# Editing a minibinder against a DUF952 domain protein

The target was a DUF952 domain-containing protein from Verticillium longisporum.

Target sequence: MSIADIPSPLPTYLYKIIPSAPPATLPQEWPLSDLDRKDGYIHLSTARQAPVTAGLFFKEHQSLWVLKLRLASFAAGNLRWEAAGSDVYPHLYGQNFGAAEIVDARELRRGEAQVWGMALEGEVWLE

Starting binder sequence: MMTLAEYFASMSRPEAREIWLRLRSILATGTEATAEEEEHIALYDALSPDERRKLWRYFPGDQ

Backbone model:
Amino acid sequence: MSIADIPSPLPTYLYKIIPSAPPATLPQEWPLSDLDRKDGYIHLSTARQAPVTAGLFFKEHQSLWVLKLRLASFAAGNLRWEAAGSDVYPHLYGQNFGAAEIVDARELRRGEAQVWGMALEGEVWLE
Amino acid sequence: MMTLAEYFASMSRPEAREIWLRLRSILATGTEATAEEEEHIALYDALSPDERRKLWRYFPGDQ
Repeated sequence: MSIADIPSPLPTYLYKIIPSAPPATLPQEWPLSDLDRKDGYIHLSTARQAPVTAGLFFKEHQSLWVLKLRLASFAAGNLRWEAAGSDVYPHLYGQNFGAAEIVDARELRRGEAQVWGMALEGEVWLE
Repeated sequence: MMTLAEYFASMSRPEAREIWLRLRSILATGTEATAEEEEHIALYDALSPDERRKLWRYFPGDQ
């Protein structure tokens, strides 16, 4: 019963890590990554999970962008918390996100010899 | 053709994990795949939802 570890209370924000700068005018619907399209839901992270995800998926990137999304903006029932290993991850089904859900975006950087988990330790923008 | 799970069973777990993470990283970032990596992505495309869920559990900490 790995789904018993859903965060309580739910976080105010969830995060989408992207490899390049967002456009100046945010679209109403964010372009799906090939991974999101193939999996059938949008992969999101909590503040605690974002450094881990960056370290696993963006390990060869020295910079990345993160979109901060307001959890409460998603339609009821579309956000599902699903177990993967020892953690529970937020997956967005049945809708996309865009300008209405994005409250902020920021470029984050690491040093050449740094891993993302260390680079993002104590990052207060991830709340 | 073998499934992705059968392919992973033919190698060490750390080697399989690197392939798993790399293929998902390519799909998440839009990085250009090599011919070998395209073969791995094709095996990923063939996964059923059940098989995909099993691989998530096999590689802890991956969403």

All structures and effects on binding were computed predictions, and none was measured.

## Round 1

The edits were arginine 17 to leucine, alanine 28 to aspartate and glycine 61 to arginine. Ala28 had rested against target Leu35, while Arg17 and Gly61 only grazed the target.

Computed binding went down sharply, and the starting design remained the parent sequence. Leu17 made no steady contact, Arg61 reached target Ala84 and Tyr89, and binder Glu18 lost its salt bridge to target Lys59. Asp28 still touched target Leu35 but sat near target Asp36, so repulsion may have contributed.

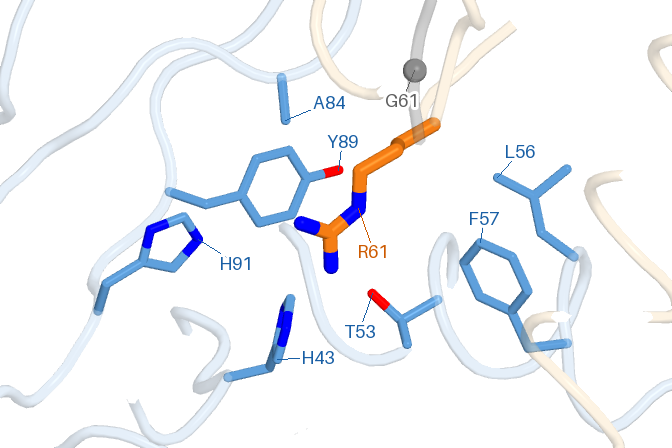
Glycine 61 to arginine, with the old residue in gray, the new in orange and target residues, including Ala84 and Tyr89, in blue. These views use one predicted model apiece and draw its polar contacts as dashes; the discussion ignores those that don't recur across predictions.

## Round 2

Arginine 57 to phenylalanine changed a helix 4 residue that had only brushed target Ala83.

The variant was a far poorer predicted binder and was dropped. It could not be placed reliably on the target, a loss that the faint original contact did not explain.

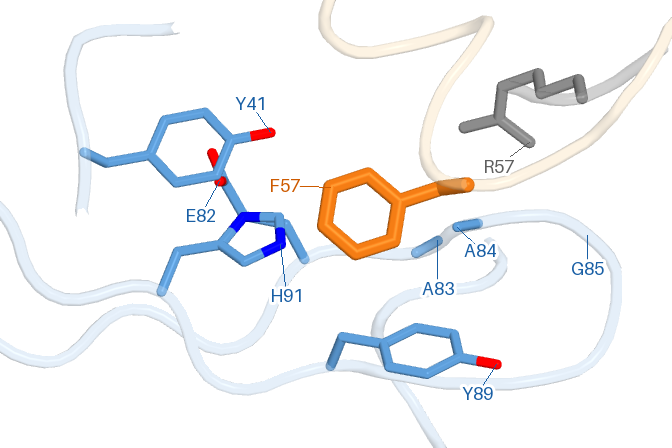
Arginine 57 to phenylalanine, overlaid on the earlier pose near target Glu82, Ala83 and Ala84.

## Round 3

Arginine 57 to methionine put a flexible, uncharged side chain at the same site beside target Ala83.

This ranked far lower too, gave no dependable binding geometry and was discarded. Two differently shaped hydrophobic replacements had fared alike, suggesting that arginine's charge or polarity mattered.

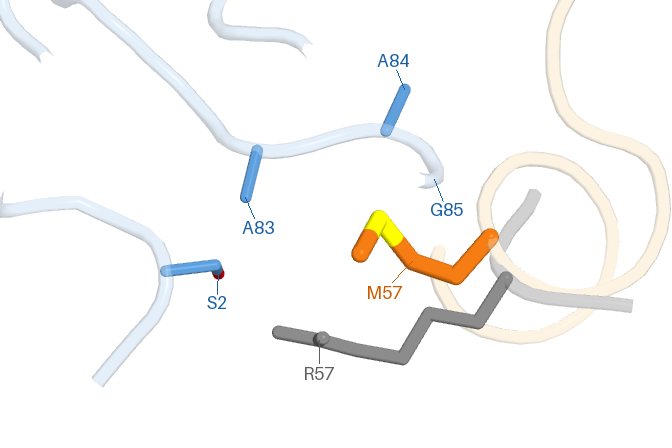
Arginine 57 to methionine, overlaid on the earlier pose near target Ala83, Ala84 and Gly85.

## Round 4

The edit was tryptophan 56 to lysine, in helix 4. The indole ring had lain against target Tyr41 and His91.

The predicted effect was positive, and the variant became the parent sequence. Lys56 hydrogen-bonded to both target residues, whose polar ring groups may have suited a flexible donor better than a bulky indole. Binder Gln63 gained contacts with target Phe57 and His91, although binder Arg52 lost its salt bridge to target Asp39.

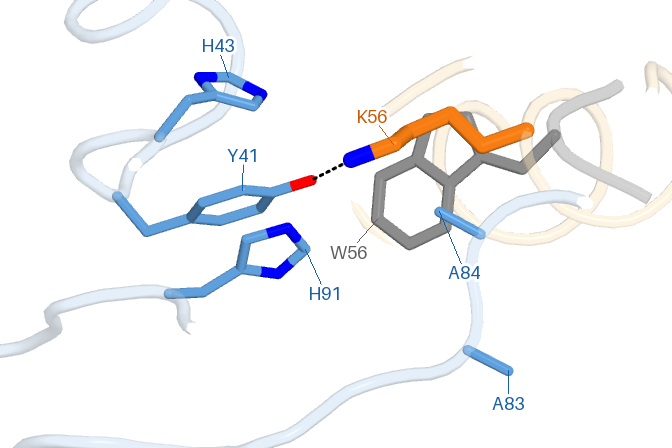
Tryptophan 56 to lysine, with target Tyr41, His43 and His91.

## Round 5

This round combined arginine 24 to tyrosine, aspartate 45 to glutamate and lysine 56 to tyrosine. Arg24 had touched target Leu35 and Phe57 and paired with Asp39. Asp45 had paired with target Lys38, and Lys56 had bonded to target Tyr41 and His91.

The set was predicted to impair binding severely and was not kept. Glu45 preserved its salt bridge, but Tyr24 retained only the nonpolar contacts. Tyr56 bonded instead to target Asp39, His43 and Gly85. Restoring a large ring at position 56 may have been costly, but no edit was isolated.

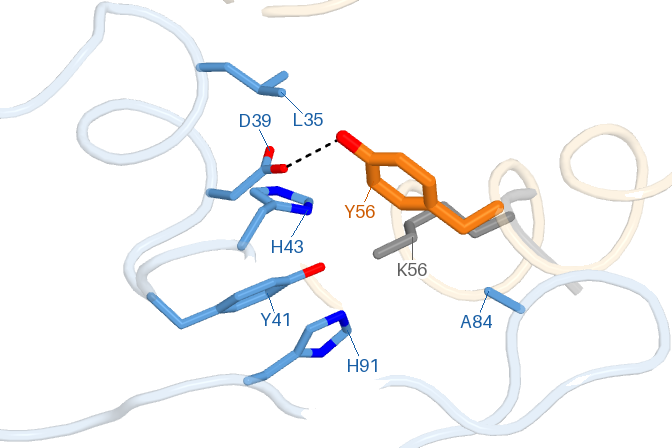
Lysine 56 to tyrosine, with target Asp39, Tyr41, His43 and His91.

## Round 6

Glycine 61 to aspartate altered the binder's C-terminal loop, where glycine had skimmed target Leu56 and Gly85.

Computed binding was essentially unchanged, and the parent sequence stood. Asp61 made only glancing contact with target Leu56, apparently finding no partner for its carboxylate.

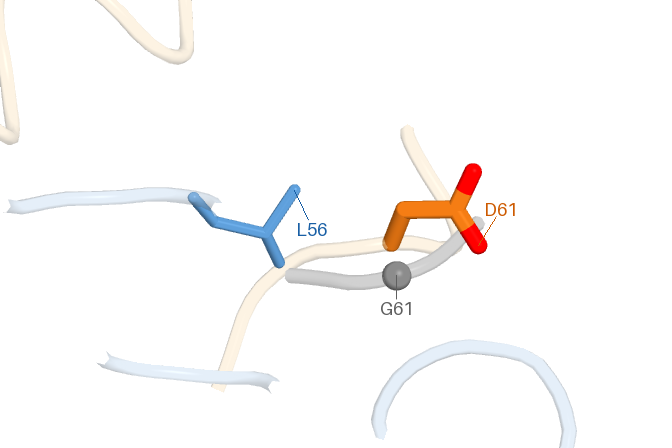
Glycine 61 to aspartate, with target Leu56.

## Round 7

The edit was serine 25 to aspartate, in helix 2. Ser25 had sat against target Phe57 and hydrogen-bonded to its backbone.

The variant ranked far lower and was set aside. Asp25 still touched target Phe57 but lacked the hydrogen bond. A likely cost was pressing a charge against a largely nonpolar surface.

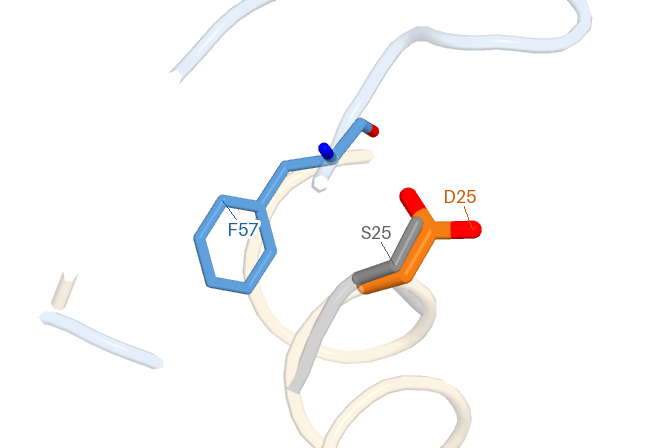
Serine 25 to aspartate, with target Phe57.

## Round 8

The edits were alanine 28 to glutamate, arginine 53 to phenylalanine and proline 60 to methionine. Ala28 had lain by target Leu35, Arg53 had no lasting contact, and Pro60 had just reached target Gly85.

The result was a better predicted binder and became the parent sequence. Glu28 formed a salt bridge with target Lys16, hydrogen-bonded to Ser33 and touched Leu35 and Phe58. Like aspartate in round 1, it lay near target Asp36, but its extra length seemingly reached compensating partners. Phe53 met target Glu82 and His91, and Met60 settled among target Leu56, Phe57, Ala84 and Tyr89.

Binder Trp20 and Leu21 also gained contact with target Phe57, while Arg24 lost its salt bridge and Lys56 its bond to target Tyr41. The gain could not be assigned to any one edit.

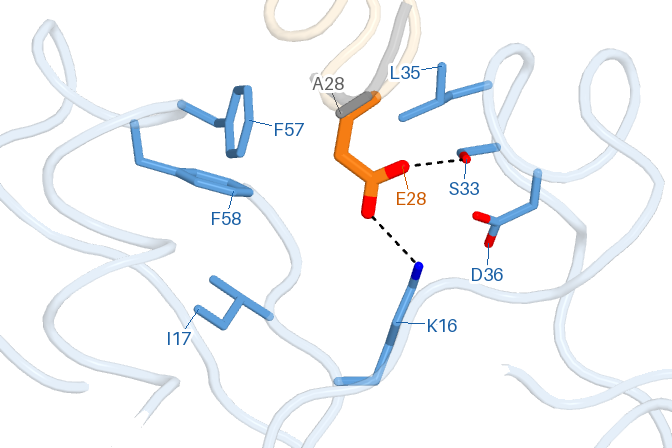
Alanine 28 to glutamate, with target Lys16, Ser33, Leu35, Asp36 and Phe58.

## Round 9

Glutamate 28 to glutamine was paired with threonine 29 to valine. Glu28 had bonded to target Lys16 and Ser33, and Thr29 had nestled against target Pro19, Phe58 and His61.

Computed binding went down, and neither edit was kept. Val29 preserved threonine's contacts, whereas Gln28 lost both polar bonds while still touching target Leu35 and Phe58. The missing charge therefore seemed the likelier cause.

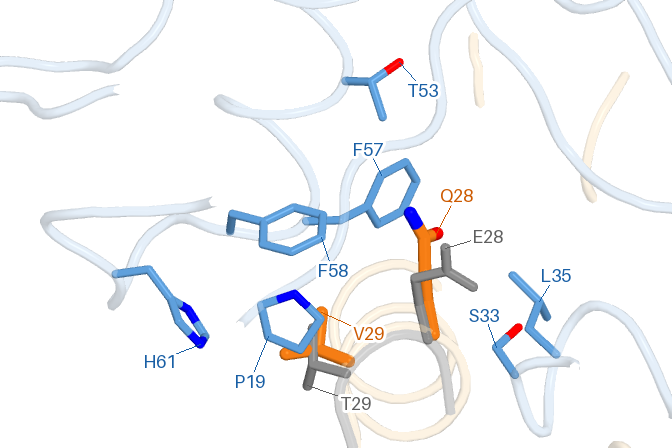
Glutamate 28 to glutamine and threonine 29 to valine, with target Pro19, Ser33, Leu35 and Phe58.

## Round 10

The edits were serine 25 to alanine, leucine 47 to alanine and aspartate 62 to proline. Ser25 had bonded to the backbone of target Phe57, and the other two, both in loops, had no persistent contact.

The predicted effect was neutral, so the parent sequence was retained. Ala25 stayed against target Phe57 without the hydrogen bond, Ala47 and Pro62 remained unengaged, and binder Arg24 regained its salt bridge. Unless other changes compensated, the serine bond was dispensable, pointing to aspartate's charge or size as the problem in round 7.

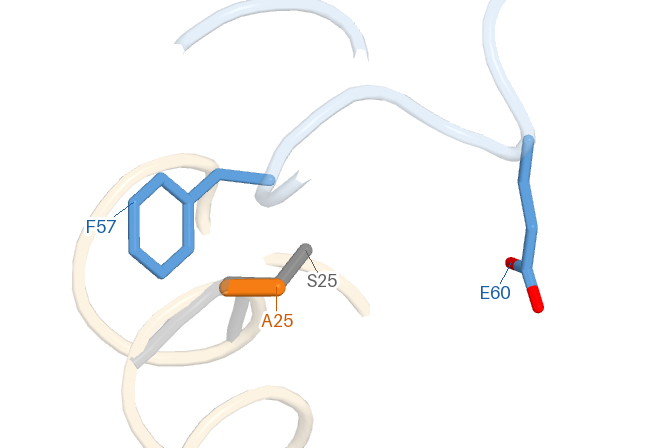
Serine 25 to alanine, with target Phe57 and Glu60.

## Round 11

This round made glutamate 18 to glutamine, proline 49 to leucine and lysine 56 to asparagine edits. Glu18 had paired with target Lys59, and Pro49 had grazed target Asp39. Lys56 had bonded to target His43 and His91 and touched Ala84 and Tyr89.

The variant was a poorer predicted binder and was dropped. It docked differently, with Leu49 and Asn56 both against target Phe57 and Gln18 unpaired. Losing two charged anchors may have allowed the shift, though replacing proline could also have altered helix 4.

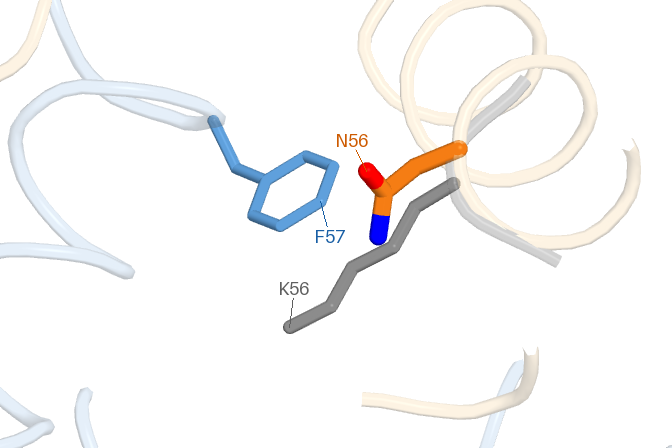
Lysine 56 to asparagine beside target Phe57, with the old binder overlaid on the new pose.

## Round 12

The edits were arginine 22 to alanine, aspartate 45 to asparagine and phenylalanine 53 to glutamate. Arg22 and Asp45 had formed salt bridges with target Glu60 and Lys38 respectively, and Phe53 had leaned on target Glu82 and His91.

The predicted effect was strongly negative, and the parent sequence stood. No reliable complex emerged. Removing two salt bridges and placing an acid near target Glu82 were plausible but inseparable causes.

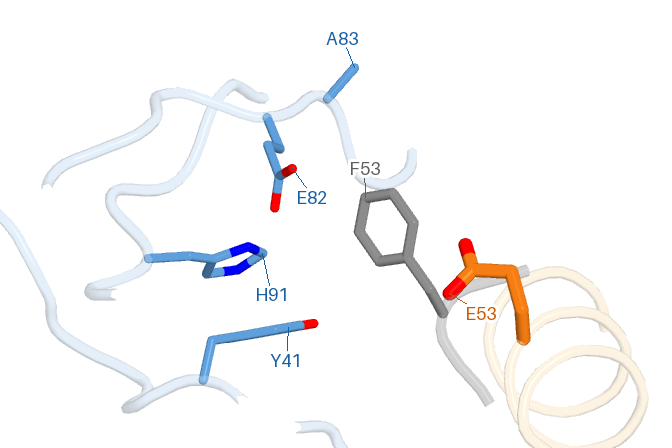
Phenylalanine 53 to glutamate, with target Tyr41, Glu82 and His91.

## Round 13

Leucine 27 to isoleucine accompanied glutamate 28 to lysine. Leu27 had made backbone hydrogen bonds with target Asp34 and Leu35 and touched Lys38, while Glu28 had paired with target Lys16.

Computed binding fell steeply, and both edits were discarded. The binder's placement became uncertain. Lys28 may have been repelled by target Lys16, and isoleucine, which branches close to the main chain, may have disturbed the backbone bonds.

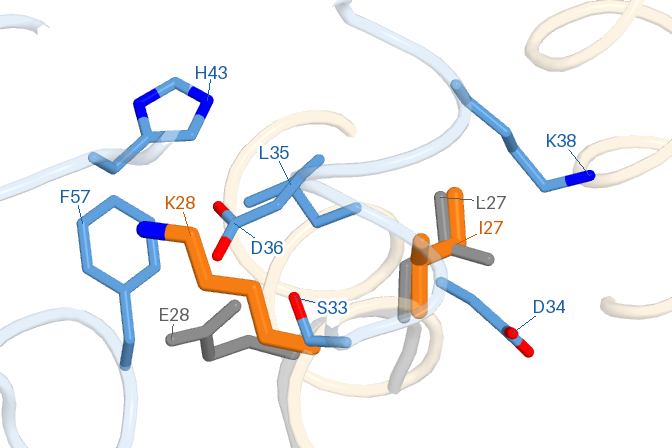
Glutamate 28 to lysine and leucine 27 to isoleucine, overlaid on the earlier pose near target Asp34, Leu35 and Lys38.

## Round 14

The edits were arginine 24 to leucine and glycine 61 to aspartate. Arg24, without a salt bridge in this parent sequence, had lain against target Leu35 and Phe57. Gly61 had brushed target Gly85.

The pair was predicted to improve binding and was carried forward. Leu24 kept the same hydrophobic contacts without an unpaired charge. Asp61 met target Gly85 and hydrogen-bonded to both the backbone and side chain of target Ser86. Those bonds were absent in round 6, so the edits made since may have repositioned the binder's tail. Either edit could have supplied the gain.

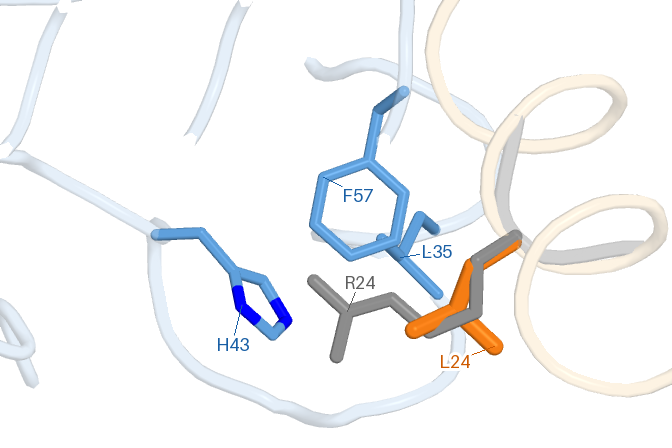
Arginine 24 to leucine, with target Leu35, His43 and Phe57.

## Round 15

This round combined leucine 27 to methionine, glutamate 28 to proline and aspartate 45 to glutamate. Leu27 had held the target backbone at Asp34 and Leu35, and the two acids had paired with target Lys16 and Lys38.

The variant ranked far lower and was not kept. No trustworthy pose was found. Proline was the main suspect, since it removed the charge and could distort helix 2 beside the backbone bonds, but it was not tested alone.

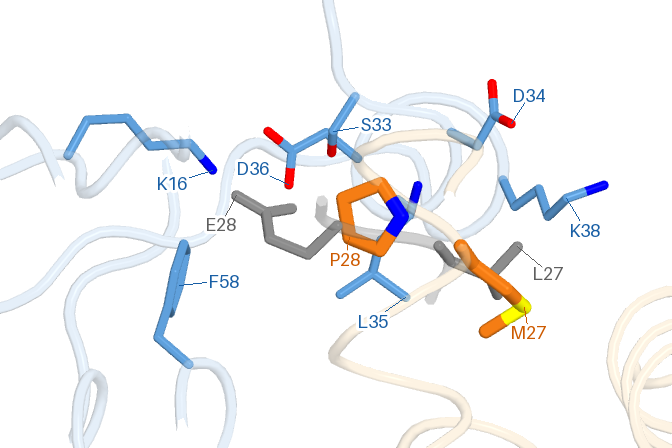
Glutamate 28 to proline and leucine 27 to methionine, overlaid on the earlier pose near target Lys16, Asp34 and Leu35.

## Round 16

The edits were arginine 17 to glutamate, leucine 24 to histidine and glutamate 28 to arginine. Arg17 had skimmed target Leu56, Leu24 had covered target Leu35 and Phe57, and Glu28 had bonded to target Lys16 and Ser33.

The predicted effect was negative, leaving the parent sequence in place. Glu17 had no steady partner, and His24 kept leucine's contacts. Arg28 lay against target Leu35, His43 and Phe57 without glutamate's polar bonds, and binder Glu18, Trp20 and Phe53 lost contacts. These losses apparently outweighed new salt bridges from binder Arg52 and Lys56 to target Asp39.

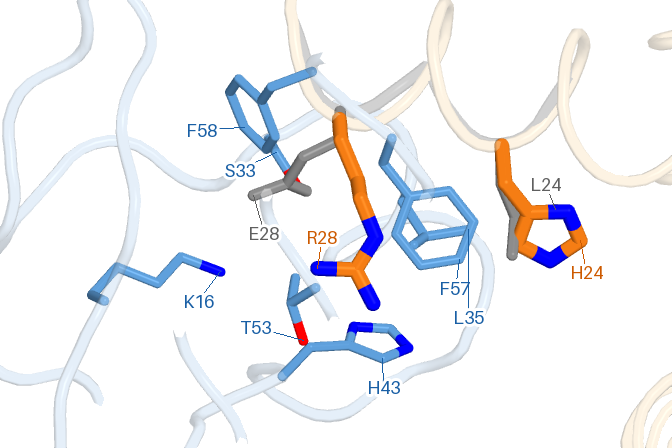
Glutamate 28 to arginine and leucine 24 to histidine, with target Lys16, Leu35, His43 and Phe57.

## The best design and what the predictions favored

The round 14 design was the best overall and a far better predicted binder than the start. It carried Leu24, Glu28, Phe53, Lys56, Met60 and Asp61.

Final binder sequence: MMTLAEYFASMSRPEAREIWLRLLSILETGTEATAEEEEHIALYDALSPDERFKLKRYFMDDQ

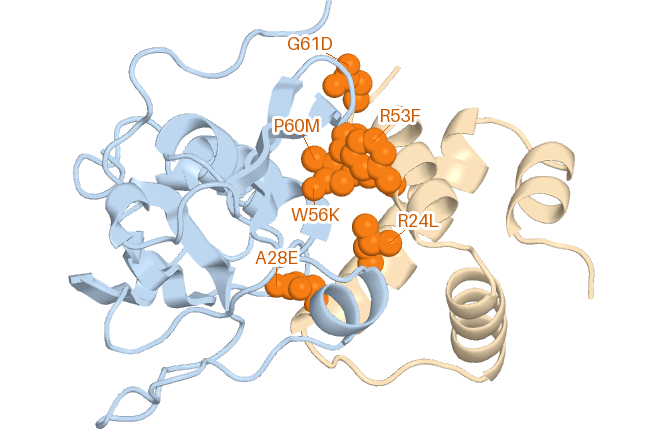
The final complex, with the target in pale blue, the binder in pale orange and side chains that differ from the start as orange spheres.

Along binder helix 2, the predictions favored nonpolar side chains at 20, 21 and 24 over target Leu35, Leu56 and Phe57, with a small uncharged residue at 25. They favored keeping Leu27 on the target backbone and glutamate at 28 to reach target Lys16 and Ser33. Binder Glu18, Arg22 and Asp45 supplied flanking salt bridges to target Lys59, Glu60 and Lys38.

On helix 4, they favored lysine at 56, bonding to target His43 and His91, and arginine at 57. Hydrophobic Phe53 and Met60, and Asp61 beside target Ser86, were supported only in combinations. The clearest things to avoid were aspartate at 25 and hydrophobic replacements at 57. Combined edits also argued against giving up Glu28 or stripping away the flanking salt bridges.